Engineer: The binder covers a surface of acidic patches and exposed hydrophobic side chains, spread over helices, strands and loops of a BT0168-group nucleotidyltransferase domain protein from Betaproteobacteria.

Target: MLLAELQAKREVIRTLAEQYGARNIRIFGSVSRDEEKPDSDVDFLVDFQRWPLIEKLFDLLHRRVEVIPVHELNRHISEQVLNEAIDL

Starting minibinder: MPEEILRKRLYRVRLYSKKTGELLGNPRSYLITEYADGKYAVMVGPGRVKVSSLAEARRLAEERARESANKYVPYEPDYVAEWELLEEQ

Predicted starting complex, target first:
């Protein structure tokens, strides 16, 4: 289960996020719902985004990741995202 | 010799329905790397995809962005892509 693997790595993920100024890192999307496929992105939600975090998380996880600042969420789906988000 | 990187650019891509004007899914971010040999790489999947032109890198990114929106909206073949440069190295 990918969510459990990510939670086991939460300290490494948090450390990377802090190095690049990202706060309140959370997981949302198919991974948070235990519905991911082998090629699914890992969707991260943060208060801020910094350029190197996406590349570093990609290198760590060997999957495409997305890092979306809360204020950039699609307004029509943001409540769903916030309700399903899981803190790391 | 390892491929020498000339520059990396992080883009935010937003897709809007031509029918409704609505944003399709959430914005997506793509890193496009340009190499000294004139090739490009884009992170659209589990690895970086190497292509021979920027246009192809952008096409792959837009295709991936449209696929990621499928979980929120029905298939919409007619969209307008908005590209925003977030950062460049």
């Amino acid at each position: 289960m990918l969510l459990a693997e990510l939670q086991a790595k939460r300290e490494v993920i948090r450390t990377l996020a802090e190095q690049y100024g990202a706060r309140n890192i959370r997981i949302f999307g198919s991974v948070s719902r235990d519905e991911e496929k082998p090629d699914s992105d890992v969707d991260f939600l943060v208060d801020f985004q910094r350029w190197p975090l996406i590349e570093k998380l990609f290198d760590l996880l060997h999957r495409r990741v997305e890092v979306i600042p809360v204020h950039e969420l699609n307004r029509h789906i943001s409540e769903q995202v916030l309700n399903e988000a899981i803190d790391l | 010799m390892p491929e020498e990187i000339l520059r990396k650019r992080l883009y935010r891509v937003r897709l809007y329905s031509k029918k409704t004007g609505e944003l399709l899914g959430n914005p997506r971010s793509y890193l496009i790397t340009e190499y000294a040999d004139g090739k490009y790489a884009v992170m659209v999947g589990p690895g970086r995809v190497k292509v021979s032109s920027l246009a192809e890198a952008r096409r792959l990114a837009e295709e991936r962005a449209r696929e990621s929106a499928n979980k929120y909206v029905p298939y919409e073949p007619d969209y307008v892509a908005e590209w925003e440069l977030l950062e460049e190295q």

Analyst: All structures and binding outcomes here are computed, not measured. Each trial mutates the binder and is compared with the incumbent, the best design so far.

Engineer: Lys8 touches target Trp51 and pairs with Glu55, while Pro27 grazes target Glu66, Ile68 and Glu72. Would Lys8Trp with Pro27Asn bind better or worse?

Analyst: Far worse, by prediction, and the complex cannot be modelled reliably. Losing either the charge pair or proline's rigidity could be responsible.

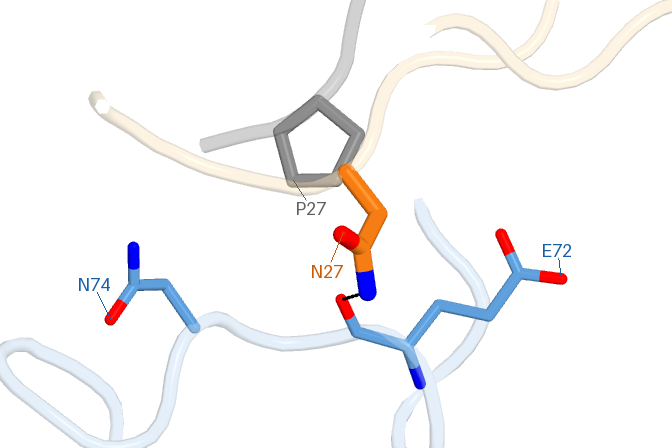
Pro27Asn near Glu72 and Asn74, with the old side chain gray, the new one orange and target residues blue. Dashes in these pictures mark polar contacts in a single prediction; the description keeps to bonds found in a majority of the models.

Engineer: Arg14 pairs with target Glu72, and Arg28 with Asp41, Asp43 and Glu66. Are Lys8Leu, Arg14Lys and Arg28Lys together harmful or helpful?

Analyst: Harmful, the predictions suggest. Leu8 keeps target Trp51, but the three positions lose their salt bridges to Glu55, Glu72 and Glu66 respectively. Weaker charge pairing is a plausible cause.

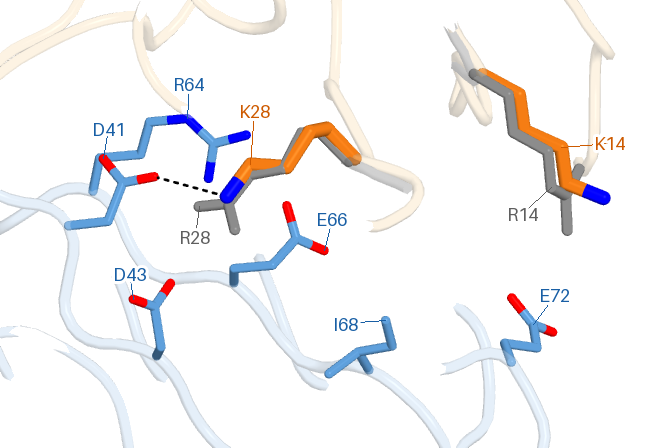
Arg28Lys and Arg14Lys with target Asp41, Asp43, Glu66 and Glu72.

Engineer: On neighbouring strands, Arg9 brushes target Trp51, and Leu31 rests against Trp51 and Glu55. Would Arg9Pro with Leu31Ile strengthen the grip?

Analyst: No, predicted binding stays roughly where it was. Ile31 keeps both partners, and Pro9 gives up only a marginal contact.

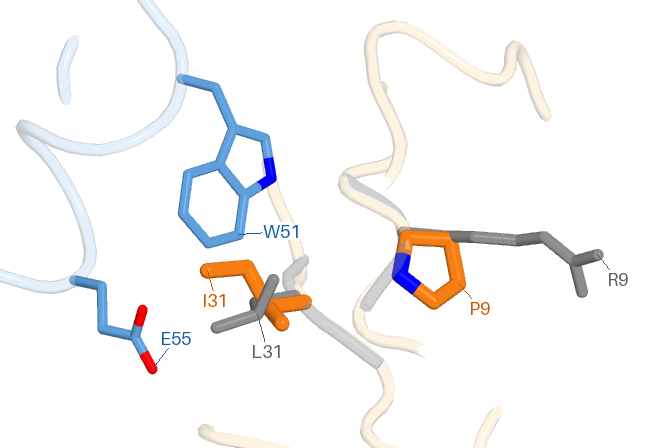
Leu31Ile and Arg9Pro beside target Trp51 and Glu55.

Engineer: Leu10 lies against target Trp51 and Ile54, Tyr30 against target Arg64, and Lys8 still pairs with Glu55. Are Lys8Glu, Leu10Val and Tyr30Glu better or worse?

Analyst: Worse than the incumbent, as modelled. Glu8 puts negative charge beside target Glu55, Val10 no longer reaches Ile54, and Glu30 has no stable partner. Any of these could contribute.

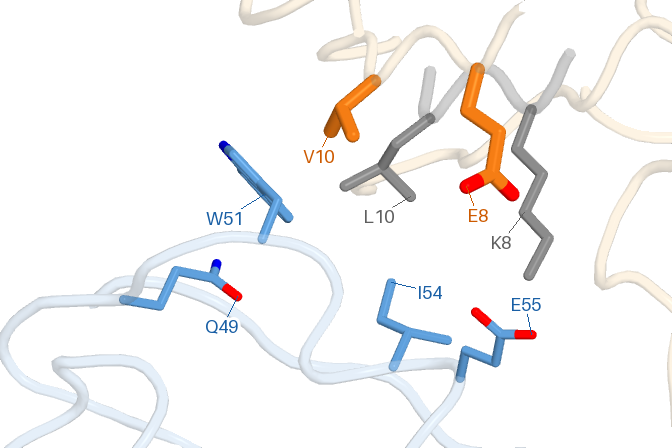
Leu10Val and Lys8Glu near target Trp51, Ile54 and Glu55.

Engineer: Met43, on the third strand, touches target Phe58, and helical Lys71 pairs with target Asp43. Is Met43Ile with Lys71Gln harmful or helpful?

Analyst: Helpful, according to the predictions, so both carry forward. Ile43 contacts target Phe58 and Arg64, while Gln71 hydrogen-bonds to Arg33 and the Ser30 backbone. Closer packing or the new polar bonds may explain it.

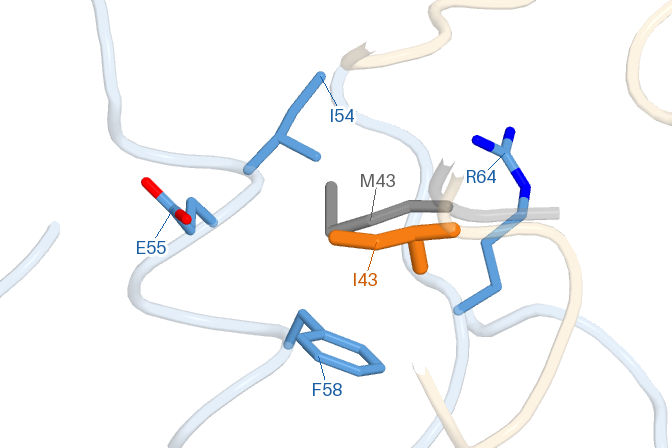
Met43Ile with target Ile54, Phe58 and Arg64.

Engineer: Binder Arg64 pairs with target Asp39 and Asp41 but sits near the target's own Arg64. Val73 has no regular partner, and Glu87 touches target Trp51. Would Arg64Lys, Val73Thr and Glu87Asp strengthen the grip?

Analyst: Yes, predicted binding strengthens, and all three join the incumbent. Lys64 keeps target Asp41 and the Asp39 backbone, and packs against target Arg64, perhaps with less repulsion. Asp87 adds a hydrogen bond to Trp51, and Thr73 stays unengaged. Binder Gln71 also trades target Arg33 for Asp43, so credit cannot be divided.

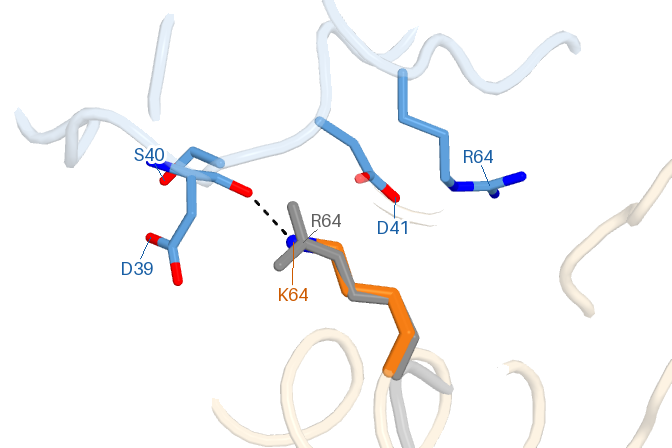
Arg64Lys among target Asp39, Asp41 and Arg64.

Engineer: Ile5 has no lasting target contact, and helical Ser68 hydrogen-bonds to target Asp41. Would Ile5Val with Ser68Arg bind better or worse?

Analyst: Far worse, in the predictions. Val5 remains unengaged. Arg68 pairs with target Asp41, but binder Lys64 loses that bridge and binder Arg28 loses Glu66. The long cation may disrupt an already occupied patch.

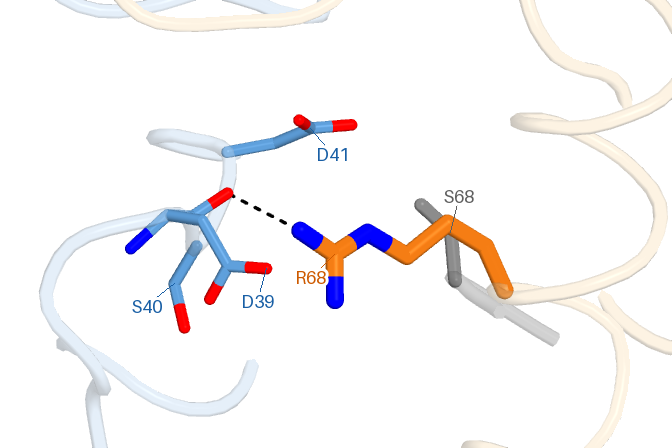
Ser68Arg beside target Asp39, Ser40 and Asp41.

Engineer: Leu10, on the first strand, now touches only target Trp51. Is Leu10Glu harmful or helpful?

Analyst: Helpful, as computed, and it carries forward. Glu10 lies against target Pro52 and Ile54, while binder Ser29 gains Ile54 and binder Asp87 shifts from Trp51 to Pro52. With no new salt bridge, the gain may come from this edge settling differently.

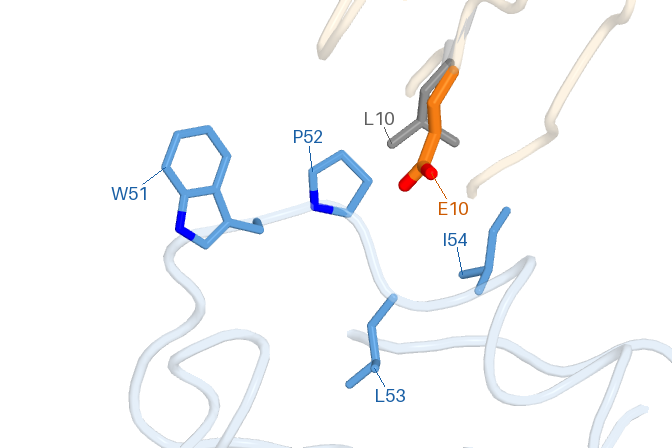
Leu10Glu with target Trp51, Pro52 and Ile54.

Engineer: In the loops, Pro27 touches target Glu72, Gly47 grazes Phe58, and Arg48 lies on Phe58 while pairing with Glu55 and Asp59. Would Pro27Glu, Gly47Pro and Arg48Asp strengthen the grip?

Analyst: No, the modelled grip weakens sharply. Asp48 keeps target Phe58 but loses both bridges, and Pro47 loses contact. Glu27 pairs with target Arg50 yet sits beside Glu72. Adding acids near acids probably hurts, though proline could also distort the loop.

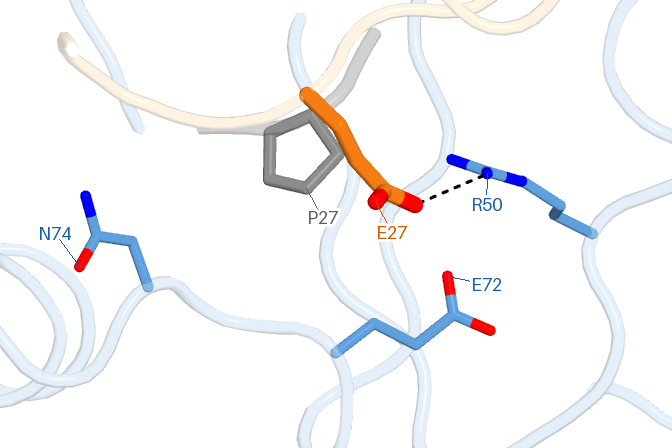
Pro27Glu near target Arg50, Glu72 and Asn74.

Engineer: Asp87, on the last strand, touches target Pro52. Would Asp87Ile bind better or worse?

Analyst: Neither; the prediction is about the same, so Asp87 stays. Ile87 contacts target Trp51 as well, but extra hydrophobic contact here seems to matter little.

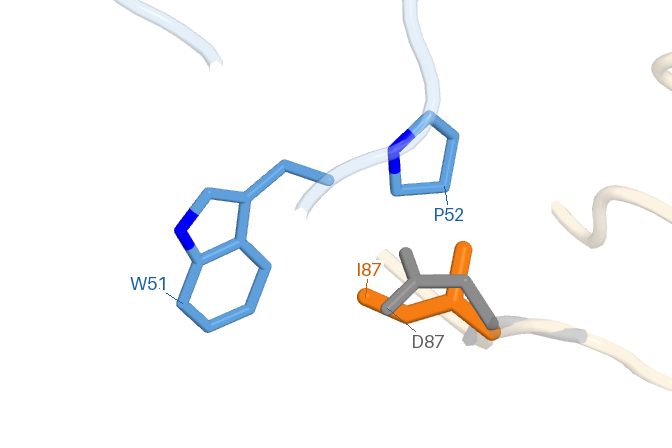
Asp87Ile beside target Trp51 and Pro52.

Engineer: Ile43 sits against target Phe58 and Arg64. Is Ile43Leu harmful or helpful?

Analyst: Harmful, by prediction. Leu43 keeps only Phe58, and binder Lys64 and Gln71 lose bonds elsewhere. Like methionine, leucine lacks branching next to the backbone and misses target Arg64, so shape seems to count.

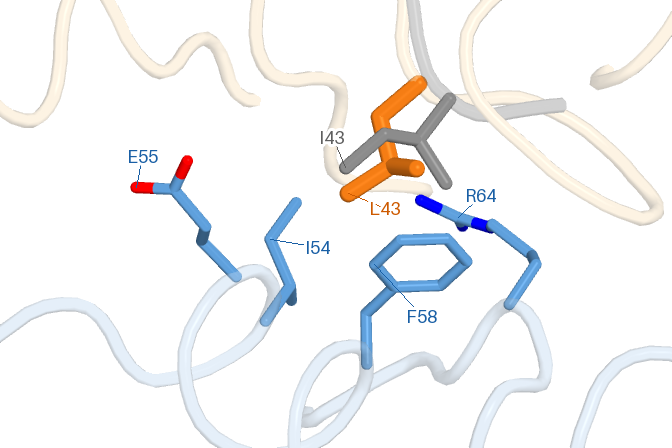
Ile43Leu with target Ile54, Phe58 and Arg64.

Engineer: Arg14 still pairs with target Glu72. Would Arg14Lys alone strengthen the grip?

Analyst: No, computed binding is essentially unchanged, and Arg14 stays. Lys14 only skims Glu72, which binder Arg12 also pairs with, so this bridge looks dispensable. That points the earlier loss toward Lys8Leu or Arg28Lys.

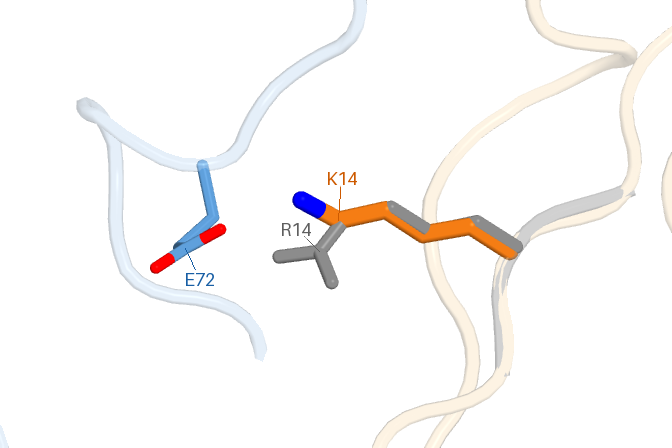
Arg14Lys beside target Glu72.

Engineer: Pro46 grazes target Phe58, His62 and Arg63. Tyr72 hydrogen-bonds to target Arg33, Glu84 and the Gly29 backbone, and contacts Ile77, Gln80 and Val81. Is Pro46Glu with Tyr72Phe better or worse?

Analyst: Worse than the incumbent, as predicted. Phe72 lacks the hydroxyl and retains only Ile77. Glu46 approaches target Asp39, and binder Gly45 loses its backbone bond to target Arg64. Either mutation could be responsible.

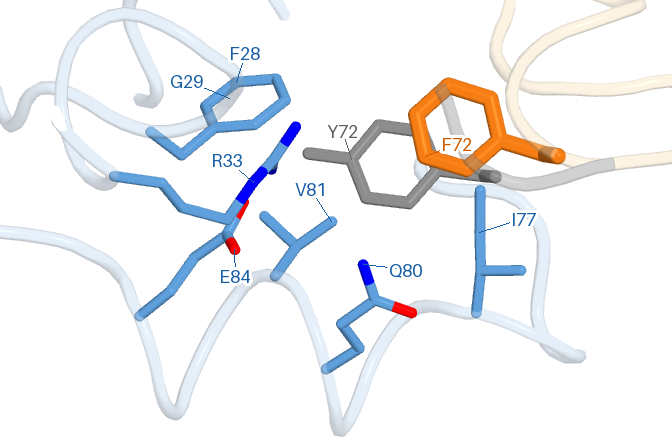
Tyr72Phe among target Gly29, Arg33, Ile77 and Glu84.

Engineer: Lys8 pairs with target Glu55, Arg48 with Glu55 and Asp59, and Lys64 with Asp41. Are Lys8Asp, Arg48Gln and Lys64Gly harmful or helpful?

Analyst: Very harmful, the predictions say, with no trustworthy binding arrangement. Three cations facing acids disappear together, and glycine may also loosen the helix.

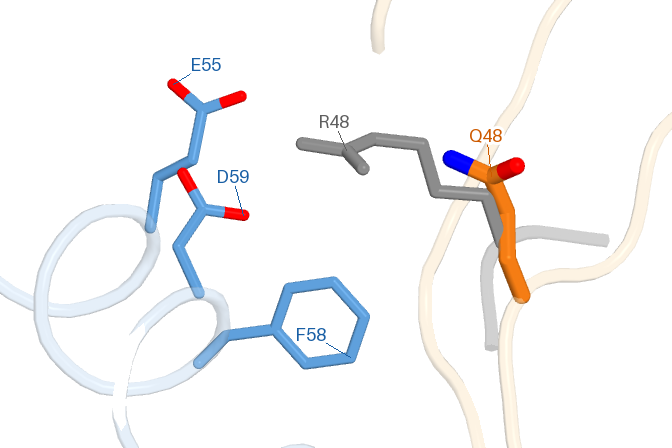
Arg48Gln, overlaid on the incumbent's pose, near target Glu55, Phe58 and Asp59.

Engineer: Would Ile43Ser, at the contact with target Phe58 and Arg64, strengthen the grip?

Analyst: No, the predicted grip is much weaker. Ser43 makes a backbone hydrogen bond to target Arg64 but loses both packing contacts, and binder Gly45 loses its backbone bond. Serine is probably too small and polar to cover Phe58.

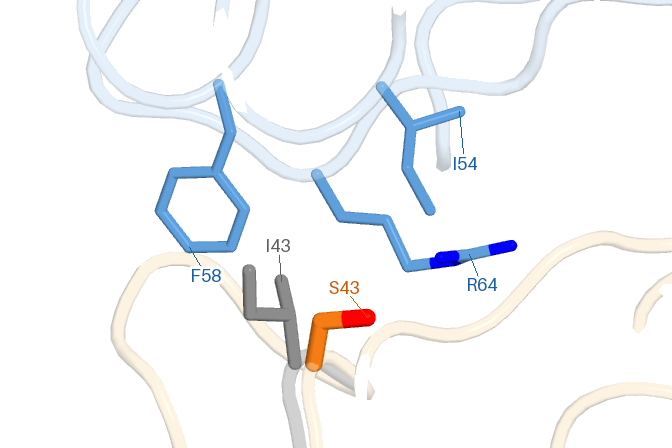
Ile43Ser with target Ile54, Phe58 and Arg64.

Engineer: Arg28, on the second strand, bridges target Asp41, Asp43 and Glu66, close to target Arg64. Would Arg28Ile bind better or worse?

Analyst: Worse, as modelled. Ile28 loses all three bridges and only brushes target Arg64 and Glu66. Arginine's broad charged tip seems to suit this cluster, where lysine pairs with only part of it.

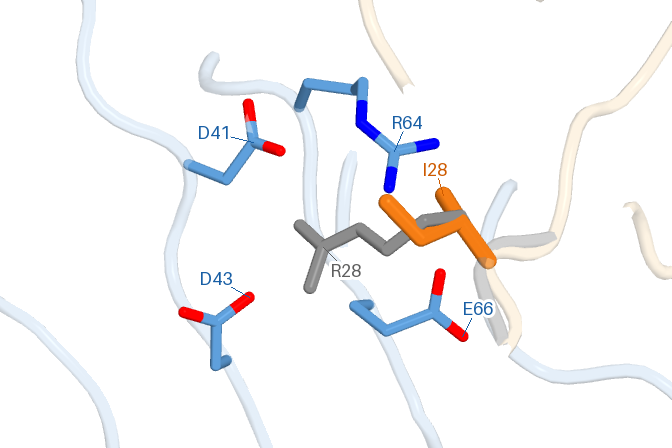
Arg28Ile among target Asp41, Asp43, Arg64 and Glu66.

Engineer: Which design is best overall?

Analyst: The one carrying Leu10Glu, Met43Ile, Arg64Lys, Lys71Gln, Val73Thr and Glu87Asp. It is predicted to bind far better than the start, with a confidently modelled interface.

Final design: MPEEILRKREYRVRLYSKKTGELLGNPRSYLITEYADGKYAVIVGPGRVKVSSLAEARRLAEEKARESANQYTPYEPDYVAEWELLDEQ

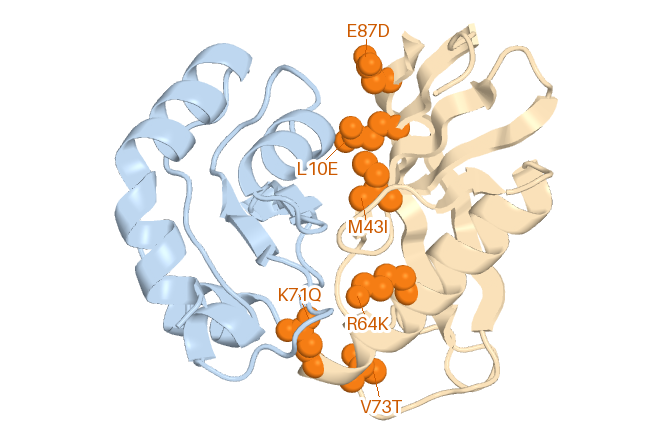
The final complex, with the target pale blue, the binder pale orange and the mutated side chains as orange spheres.

Engineer: What does this target want from a binder?

Analyst: The predictions favor branched, hydrophobic Ile43 against target Phe58 and Arg64, Arg28 at the acidic cluster, and Glu10 beside target Pro52 and Ile54. Evidence from combined mutations supports positive charge at binder positions 8, 48 and 64, and hydrogen bonding from Gln71 and Tyr72. Binder Ser29 and Gly45 add backbone bonds to the target, while positions 14, 31 and 87 tolerate the substitutions tried.

They disfavor leucine or serine at 43 and isoleucine at 28. Less certainly, they warn against acids facing the target's acids, and against arginine at 68, where target Asp41 already has partners.